The target was a STAS domain-containing protein from Actinomycetes.

Target sequence: MPGRAGIPPQPCARLRESAVMTAPHSARLPALPSPDPAGMLRLRVRHPAPGTAVVEVSGEVDLATAPRLAEVVEARLRSTVSLVIVDLRRTTFLGVAGLRVLIRLKLLAAGADTDFYVDPGAAPAIRRLFSLFPLDCVRSGAAEGLTEIPLPRPAEQA

Starting nanobody, numbered sequentially along the chain: QVQLVESGGGLVQAGDSLRVSCAGSGFIFEDYWMGWFRQAPGKEREFVASIYFSDWINYADSVRGRFTISRDNAESMMYLQMNSLKPEDTAVYYCAAGEWYSPNARSVDDVDYWGQGTQVTVSS

The two are predicted to dock like this:
């Protein structure tokens, strides 16, 4: 009975209203059709400590881009790491598709006996999203508390 | 330390095929987007192809349909199969890697690491 479960076991039922969480100033790159997927998502995978993978996310996680985030994180959940962090500190938009991916990744992590956290960062729209739809894997500062060594550089240094 | 080493370049005739390879070391290979750039004499280095994961692939229009990029993460290898080669494909081919995936990684400014290059010469 996929997707038909009642509201209590069906997480994110109210997330179908994701349009209310859209950031109006999200920068858009494509001036004309590109052979690439949309250029609004950037990803970097870091290993700041043994057994730890951090997936740094920049830009927008929406219906078009969320599957790419899912693929990258799932690959780390199938590896030998014991901790995976999704770092949203440079994320400018997180829609319903993104929330559903995070929920699914949390379930996959539990099945893999892998600790899983999401650092929501400081962006007001993203923090408001998680205040409206709390997830127990969301931990402010999760990406910051992993090493005695500062992150090598800001995630936006392109 | 990150290292990228190309191999497989050479002299071929127009219409021939050639496969160039890039071996990566000093990093977790599957975490990086990878790509090929090329530089003809007197020209700027230009984008040829890129790959992230197994199927997030892009090609320059001039090579689409003739060239195929692939990667083997277990062996830390990336490949460029070049079919139907033309004299204008003559260039030094460079392996490239970037820590950040970006759909706009078509500029030399998007590359964090370069190989030494391998010469491909296509005679008519």
């Amino acid at each position: 009975m996929p997707g038909r479960a009642g509201i209590p076991p069906q997480p994110c039922a109210r997330l179908r209203e994701s349009a209310v969480m859209t950031a109006p100033h999200s920068a858009r790159l494509p001036a004309l059709p590109s052979p690439d997927p949309a250029g609004m998502l950037r990803l970097r995978v870091r290993h700041p400590a043994p057994g730890t993978a951090v997936v740094e996310v920049s830009g927008e996680v929406d219906l078009a881009t969320a599957p790419r985030l899912a693929e990258v994180v799932e690959a780390r959940l199938r590896s030998t790491v014991s901790l995976v962090i999704v770092d949203l500190r440079r994320t400018t938009f997180l829609g319903v598709a993104g929330l559903r991916v995070l929920i699914r990744l949390k379930l996959l992590a539990a099945g893999a006996d892998t600790d899983f956290y999401v650092d929501p960062g400081a962006a007001p729209a993203i923090r408001r999203l998680f205040s409206l739809f709390p997830l127990d894997c969301v931990r402010s500062g999760a990406a910051e508390g992993l090493t005695e060594i500062p992150l090598p550089r800001p995630a936006e240094q392109a | 330390q990150v290292q990228l080493v190309e191999s497989g370049g050479g002299l071929v005739q127009a219409g021939d095929s050639l496969r160039v390879s890039c071996a990566g070391s000093g990093f977790i290979f599957e975490d990086y987007w990878m790509g090929w750039f090329r530089q003809a004499p007197g020209k700027e280095r230009e984008f040829v192809a890129s790959i992230y994961f197994s199927d997030w692939i892009n090609y320059a229009d001039s090579v689409r349909g003739r060239f195929t990029i692939s990667r083997d993460n277990a062996e830390s290898m990336m490949y460029l199969q070049m079919n139907s080669l033309k004299p204008e494909d003559t260039a030094v081919y460079y392996c490239a890697a970037g820590e950040w995936y970006s759909p706009n990684a078509r500029s030399v400014d998007d590359v964090d690491y370069w190989g030494q290059g391998t010469q491909v010469t296509v005679s008519s």

All structures and binding effects described here came from computation, not experiment.

Mutating the nanobody's aspartate 31 to lysine and serine 102 to asparagine made predicted binding far weaker than for the starting design, the initial reference. No reliable pose emerged. Asp31, in CDR1, had touched the target's Val45, hydrogen-bonded to His47 and formed a salt bridge with Arg76, while Ser102, in CDR3, had rested on the target's Arg42. A lysine facing Arg76 probably replaced attraction with repulsion, though neither mutation was tested alone.

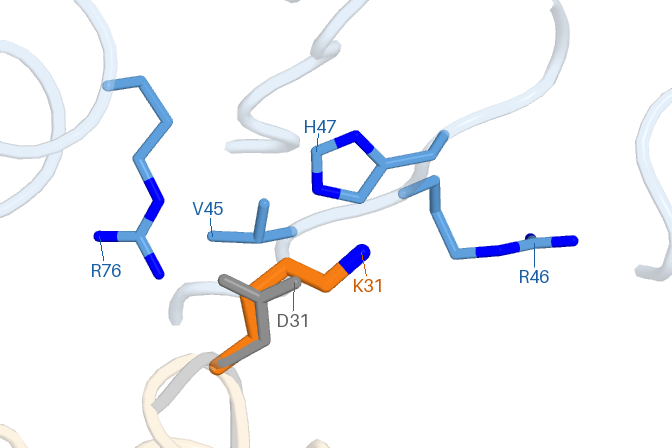
Aspartate 31 to lysine, overlaid on the reference pose, with the old side chain gray, the new one orange and target Val45, Arg46, His47 and Arg76 blue. Here and below, any dashes link polar atoms that lie close in one sampled model; some don't hold up in repeat predictions, and the text doesn't count them.

Changing phenylalanine 53 to tyrosine and tryptophan 100 to arginine was computed to be highly unfavorable, leaving the pose uncertain. Phe53, in CDR2, had lain against the target's helical Glu71, Val72 and Ala75. Trp100 had covered target strand residues Arg42, Leu43, Arg44, Glu56 and Ser58, where a positive charge near the arginines plausibly made a poor substitute for a broad ring.

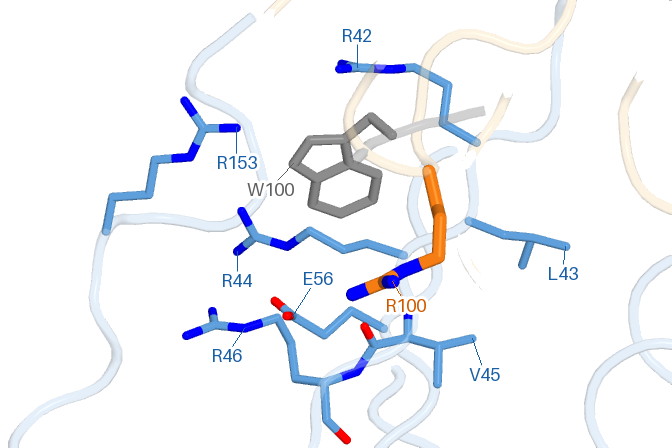
Tryptophan 100 to arginine, overlaid on the reference pose near target Arg42, Leu43, Arg44 and Glu56.

The variant with asparagine 104 to phenylalanine came out behind in the prediction. Asn104 had only grazed the target's Asp36, whereas the ring lay along Pro35 through Gly39. However, the pose shifted, separating Phe53 from target Glu71 and Ser102 from target Arg42. The new packing apparently did not repay those losses.

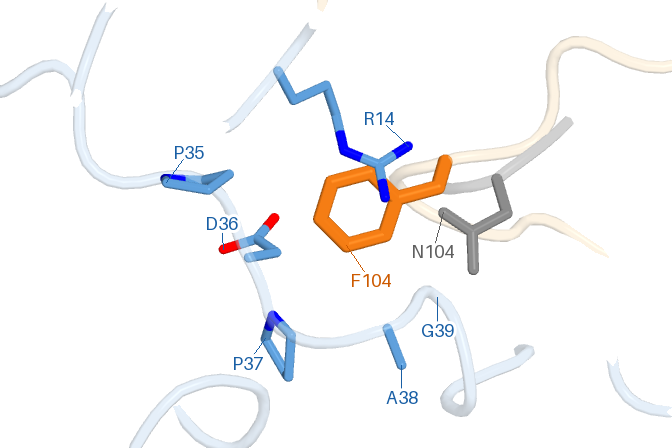
Asparagine 104 to phenylalanine beside target Pro35 through Gly39, with the reference overlaid on the new pose.

Arginine 106 to aspartate left predicted binding essentially unchanged, and the reference stayed. Neither side chain contacted the target consistently, which may explain why a charge reversal was tolerated, even as the pose moved and Ser102 slipped off target Arg42.

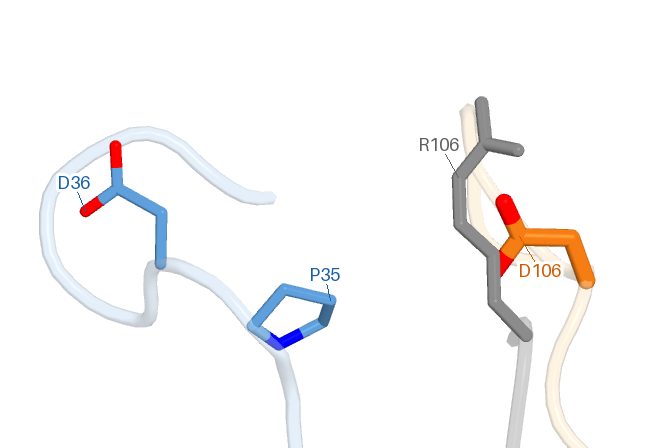
Arginine 106 to aspartate, with target Pro35 and Asp36.

Proline 103 to aspartate was predicted to stabilize the complex, and this variant became the reference. The proline had sat against the target's Asp36 and Ala38. In an adjusted pose, the aspartate formed a salt bridge with Arg68 on the target helix, suggesting that charge pairing served this part of CDR3 better than the earlier packing.

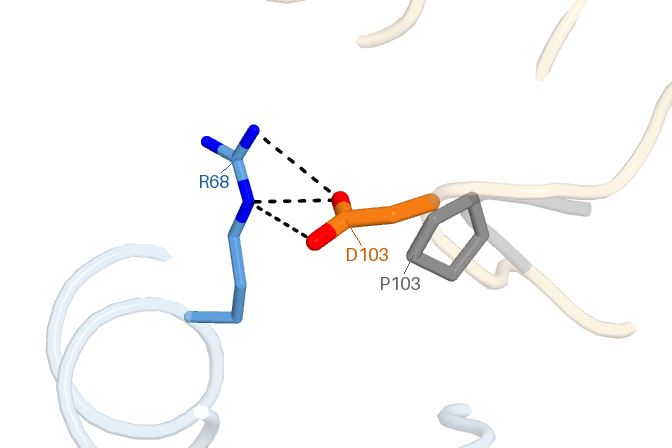
Proline 103 to aspartate beside target Arg68, with the previous reference overlaid on the new pose.

Serine 102 to aspartate gave a poorer predicted binder and was dropped. The serine had only brushed the target's Leu41 and Arg42, while the aspartate packed against Arg42 and formed a salt bridge with it. These seemingly helpful contacts did not explain the result.

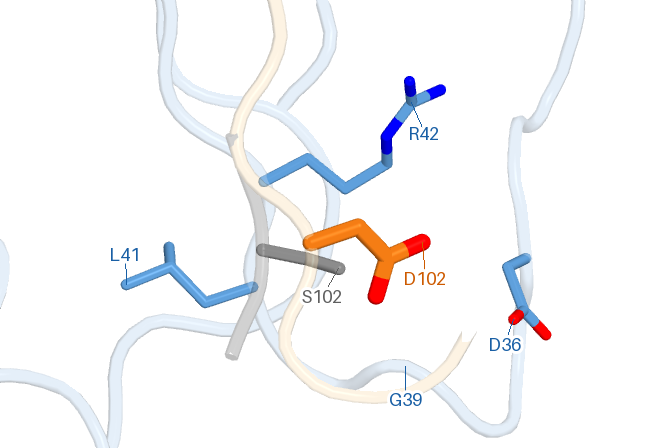
Serine 102 to aspartate, with target Asp36, Gly39, Leu41 and Arg42.

Predicted binding was weaker with tyrosine 52 to valine. The CDR2 tyrosine had reached the target's Val72, but valine, presumably too short, held no lasting contact. The nanobody resettled, with Glu30 gaining a backbone hydrogen bond to target Arg76 and Tyr101 meeting target Leu43 and Val72, yet this did not compensate.

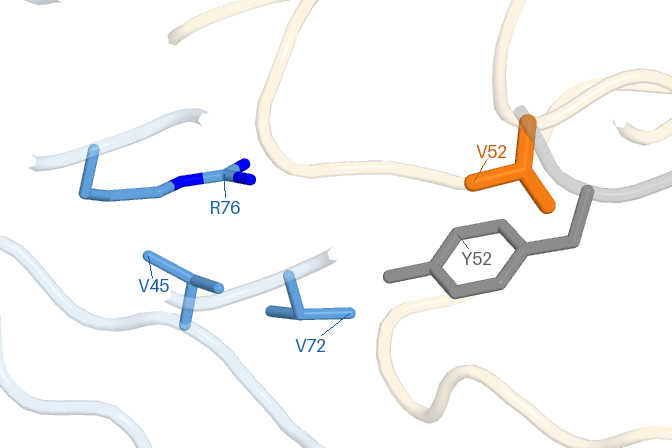
Tyrosine 52 to valine, with target Val45, Val72 and Arg76.

A variant combining glycine 98 to asparagine, serine 102 to aspartate and aspartate 103 to glutamate came out ahead in the prediction, and all three were carried forward. Position 98 had no stable target contact before or after. Asp102 again paired with the target's Arg42, Glu103 kept only a faint contact with Arg68, and the shifted pose brought Tyr101 against target Leu43. Since Asp102 alone had been unfavorable, its effect seemed to depend on the surrounding loop, and no single mutation could be credited.

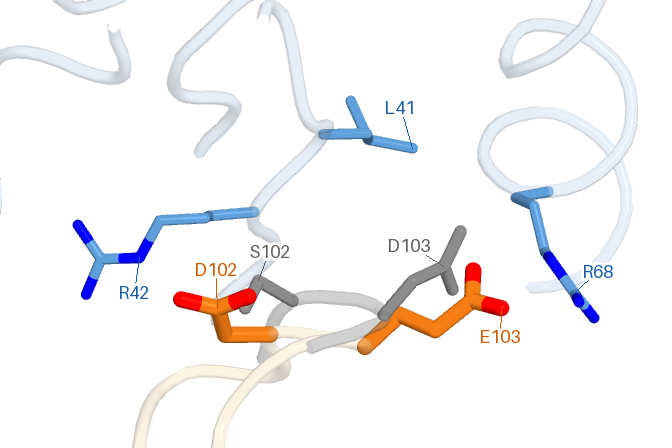
Serine 102 to aspartate and aspartate 103 to glutamate near target Leu41, Arg42 and Arg68, with the previous reference overlaid on the new pose.

Together, aspartate 31 to asparagine, phenylalanine 53 to leucine and tyrosine 101 to asparagine were predicted to destabilize the complex severely. The model found no dependable pose. The mutations removed the charge facing target Arg76, the ring on target Glu71 and Ala75, and the ring on target Leu43. Any of these losses could have been responsible.

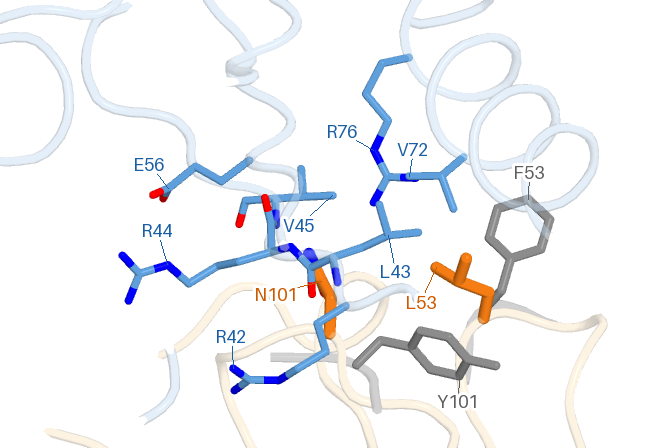
Tyrosine 101 to asparagine and phenylalanine 53 to leucine, overlaid on the reference pose near target Leu43, Val45 and Val72.

Glutamate 30 to glutamine, tryptophan 100 to asparagine and glutamate 103 to asparagine produced a much poorer predicted binder, again without a trustworthy pose. The glutamates had only skimmed the target's Arg76 and Arg68, respectively. Trp100 had spread over the target strands and out to Arg90, so its replacement by a small polar residue was the likeliest cause, although not an isolated one.

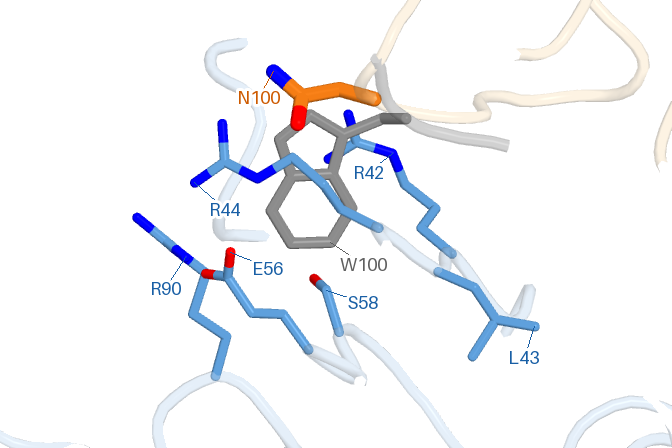
Tryptophan 100 to asparagine, overlaid on the reference pose near target Arg42, Leu43, Arg44, Glu56, Ser58 and Arg90.

Tryptophan 33 to glutamine was computed to be favorable and joined the reference. Neither residue at this CDR1 position held on to the target, so direct contacts did not account for the gain. The pose shifted and Trp56 left target Leu43, hinting at an indirect effect on how the loops sat. In this new reference, Glu103 formed a salt bridge with target Arg68.

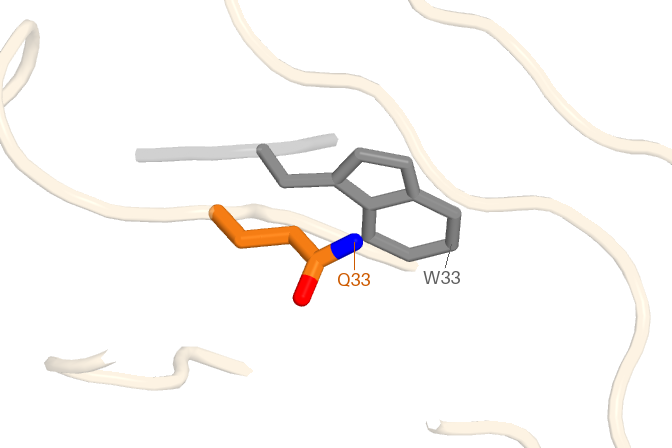
Tryptophan 33 to glutamine, with no target residue near enough to be drawn.

With tyrosine 52 to proline, phenylalanine 53 to tryptophan and glutamate 103 to glutamine, the variant fell far behind in the prediction. Pro52 lost the tyrosine's light contacts with target Val45, Val72 and Arg76. The larger Trp53 lay on target Arg68 and Val72, giving up Glu71 and Ala75. Neutral Gln103 traded the Arg68 salt bridge for a hydrogen bond to the target's Gly39 backbone. As the pose moved, Trp56 also lost its hydrogen bond to target Glu71, so the fit along the helix appeared broadly disturbed.

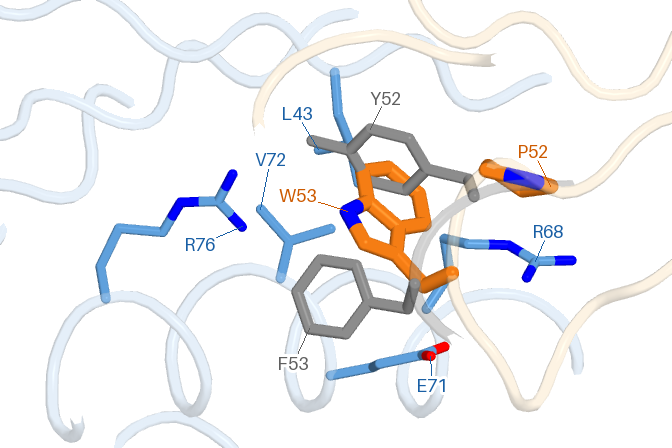
Phenylalanine 53 to tryptophan and tyrosine 52 to proline near target Arg68, Glu71, Val72 and Arg76, with the reference overlaid on the new pose.

Tyrosine 101 to aspartate with aspartate 102 to glycine sharply weakened predicted binding, and no pose could be assigned with confidence. Tyr101 had packed against the target's Leu43 and hydrogen-bonded to it backbone to backbone, while Asp102 had paired with Arg42. A charge beside the leucine and a flexible glycine next door may both have unsettled this segment.

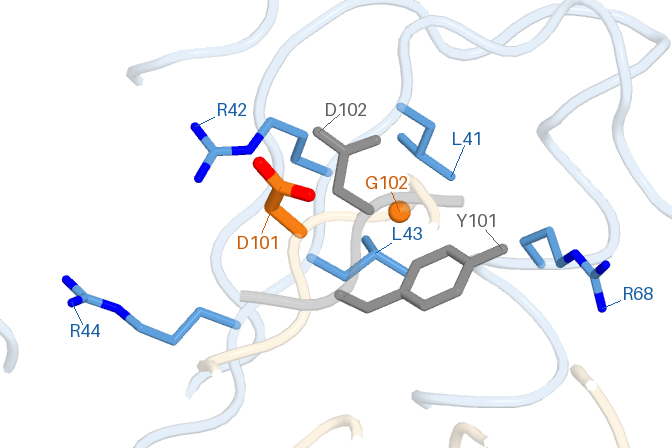
Tyrosine 101 to aspartate and aspartate 102 to glycine, overlaid on the reference pose near target Arg42, Leu43 and Arg68.

The combination of tyrosine 52 to leucine, asparagine 58 to aspartate and glutamate 103 to lysine was computed to be strongly unfavorable. The nanobody adopted a different pose. Leu52 retained only a glancing contact with target Val72, and Asp58 lost the asparagine's slight contact with target Ser34. Lys103 lay against target Arg68, putting like charges where a salt bridge had been, which probably contributed.

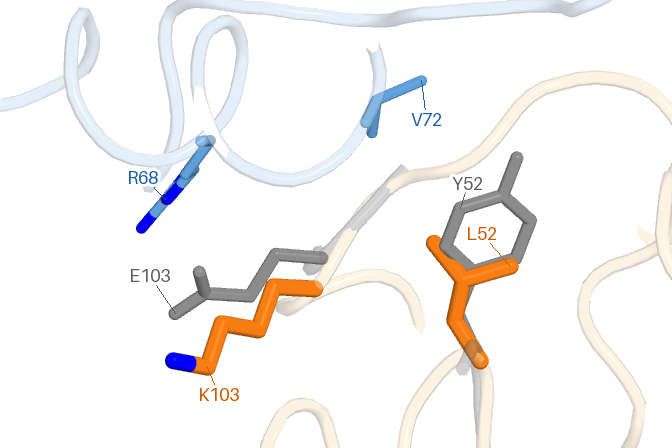
Glutamate 103 to lysine and tyrosine 52 to leucine near target Arg68 and Val72, with the reference overlaid on the new pose.

Tyrosine 101 to alanine was predicted to destabilize the complex greatly. The backbone hydrogen bond to target Leu43 survived, but the packing against it vanished and the alanine met Val72 instead. In the shifted pose, Asp31 and Tyr32 gained packing on target His47, as did Asp31 on Arg76, while Ile28, Asp31 and Trp100 lost target His47, Val45 and Glu56, respectively. Backbone pairing alone seemed insufficient without a large side chain to seat the loop.

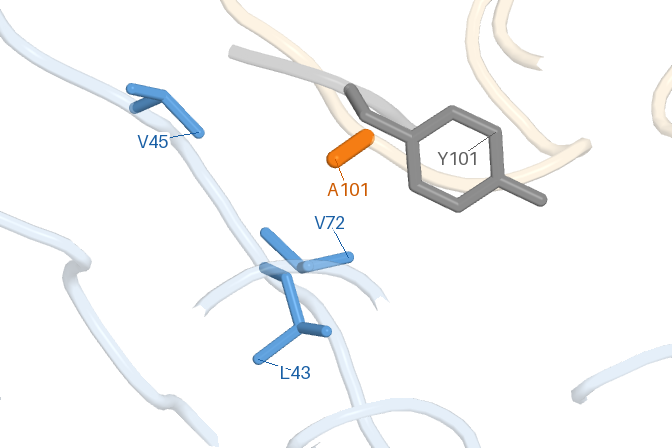
Tyrosine 101 to alanine near target Leu43, Val45 and Val72, with the reference overlaid on the new pose.

Serine 54 to proline with tyrosine 101 to tryptophan gave a better predicted binder, and both were kept. Position 54 stayed clear of the target. Trp101 preserved the backbone bond and packing with target Leu43 while extending to Leu41 and Arg68, and a pose shift gave Glu30 a backbone hydrogen bond to target Arg76. The wider ring plausibly helped, though proline could also have contributed by stiffening CDR2.

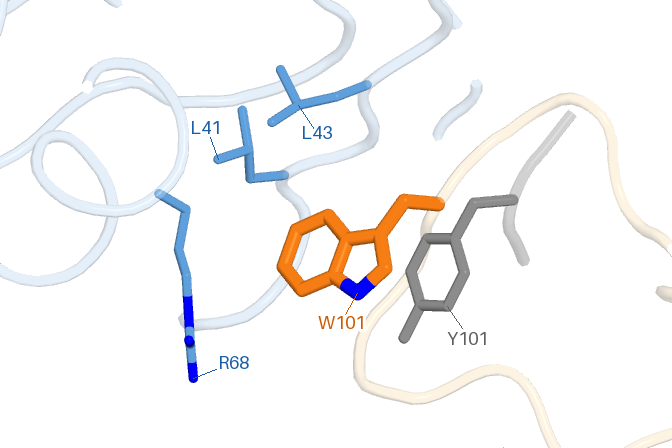
Tyrosine 101 to tryptophan, with target Leu41, Leu43 and Arg68.

That variant was the best overall, with a confidently modelled interface and far stronger predicted binding than the start. It carried Gln33, Pro54, Asn98, Trp101, Asp102 and Glu103.

Final sequence: QVQLVESGGGLVQAGDSLRVSCAGSGFIFEDYQMGWFRQAPGKEREFVASIYFPDWINYADSVRGRFTISRDNAESMMYLQMNSLKPEDTAVYYCAANEWWDENARSVDDVDYWGQGTQVTVSS

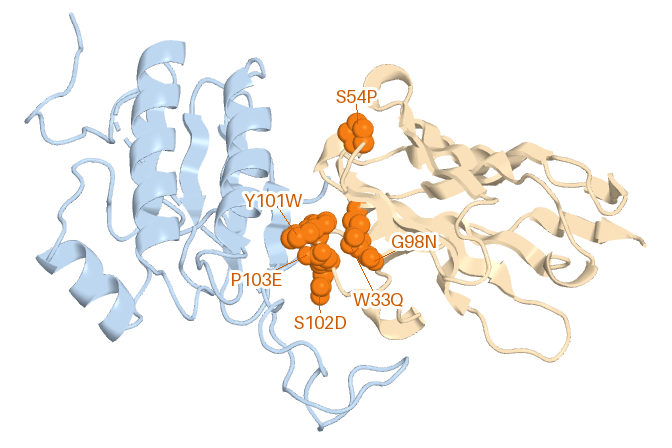
The final complex, with the target pale blue, the nanobody pale orange and side chains differing from the start as orange spheres.

Overall, the predictions favored large aromatic side chains flanked by acidic ones on this arginine-rich surface. In CDR3, Trp100 covered the target's strands, and position 101 called for a large ring along with its backbone bond to target Leu43. Along the target helix, they favored keeping Tyr52, finally hydrogen-bonded to Arg76, with Phe53 on Glu71, Val72 and Ala75 and Trp56 on Arg68, Glu71 and Val72. Ile28 rested on target His47. The nanobody's Asp31, Glu99, Asp102 and Glu103 paired with the target's Arg76, Arg44, Arg42 and Arg68, respectively.

The predictions argued against shrinking the aromatics at 52 and 101 and, on evidence from combined mutations only, against replacing Trp100 or Phe53 or placing positive charges opposite the target's arginines. Added contacts did not guarantee a gain, as Phe104 and Asp102 alone showed, so the predictions favored judging each mutation by its effect on the whole interface.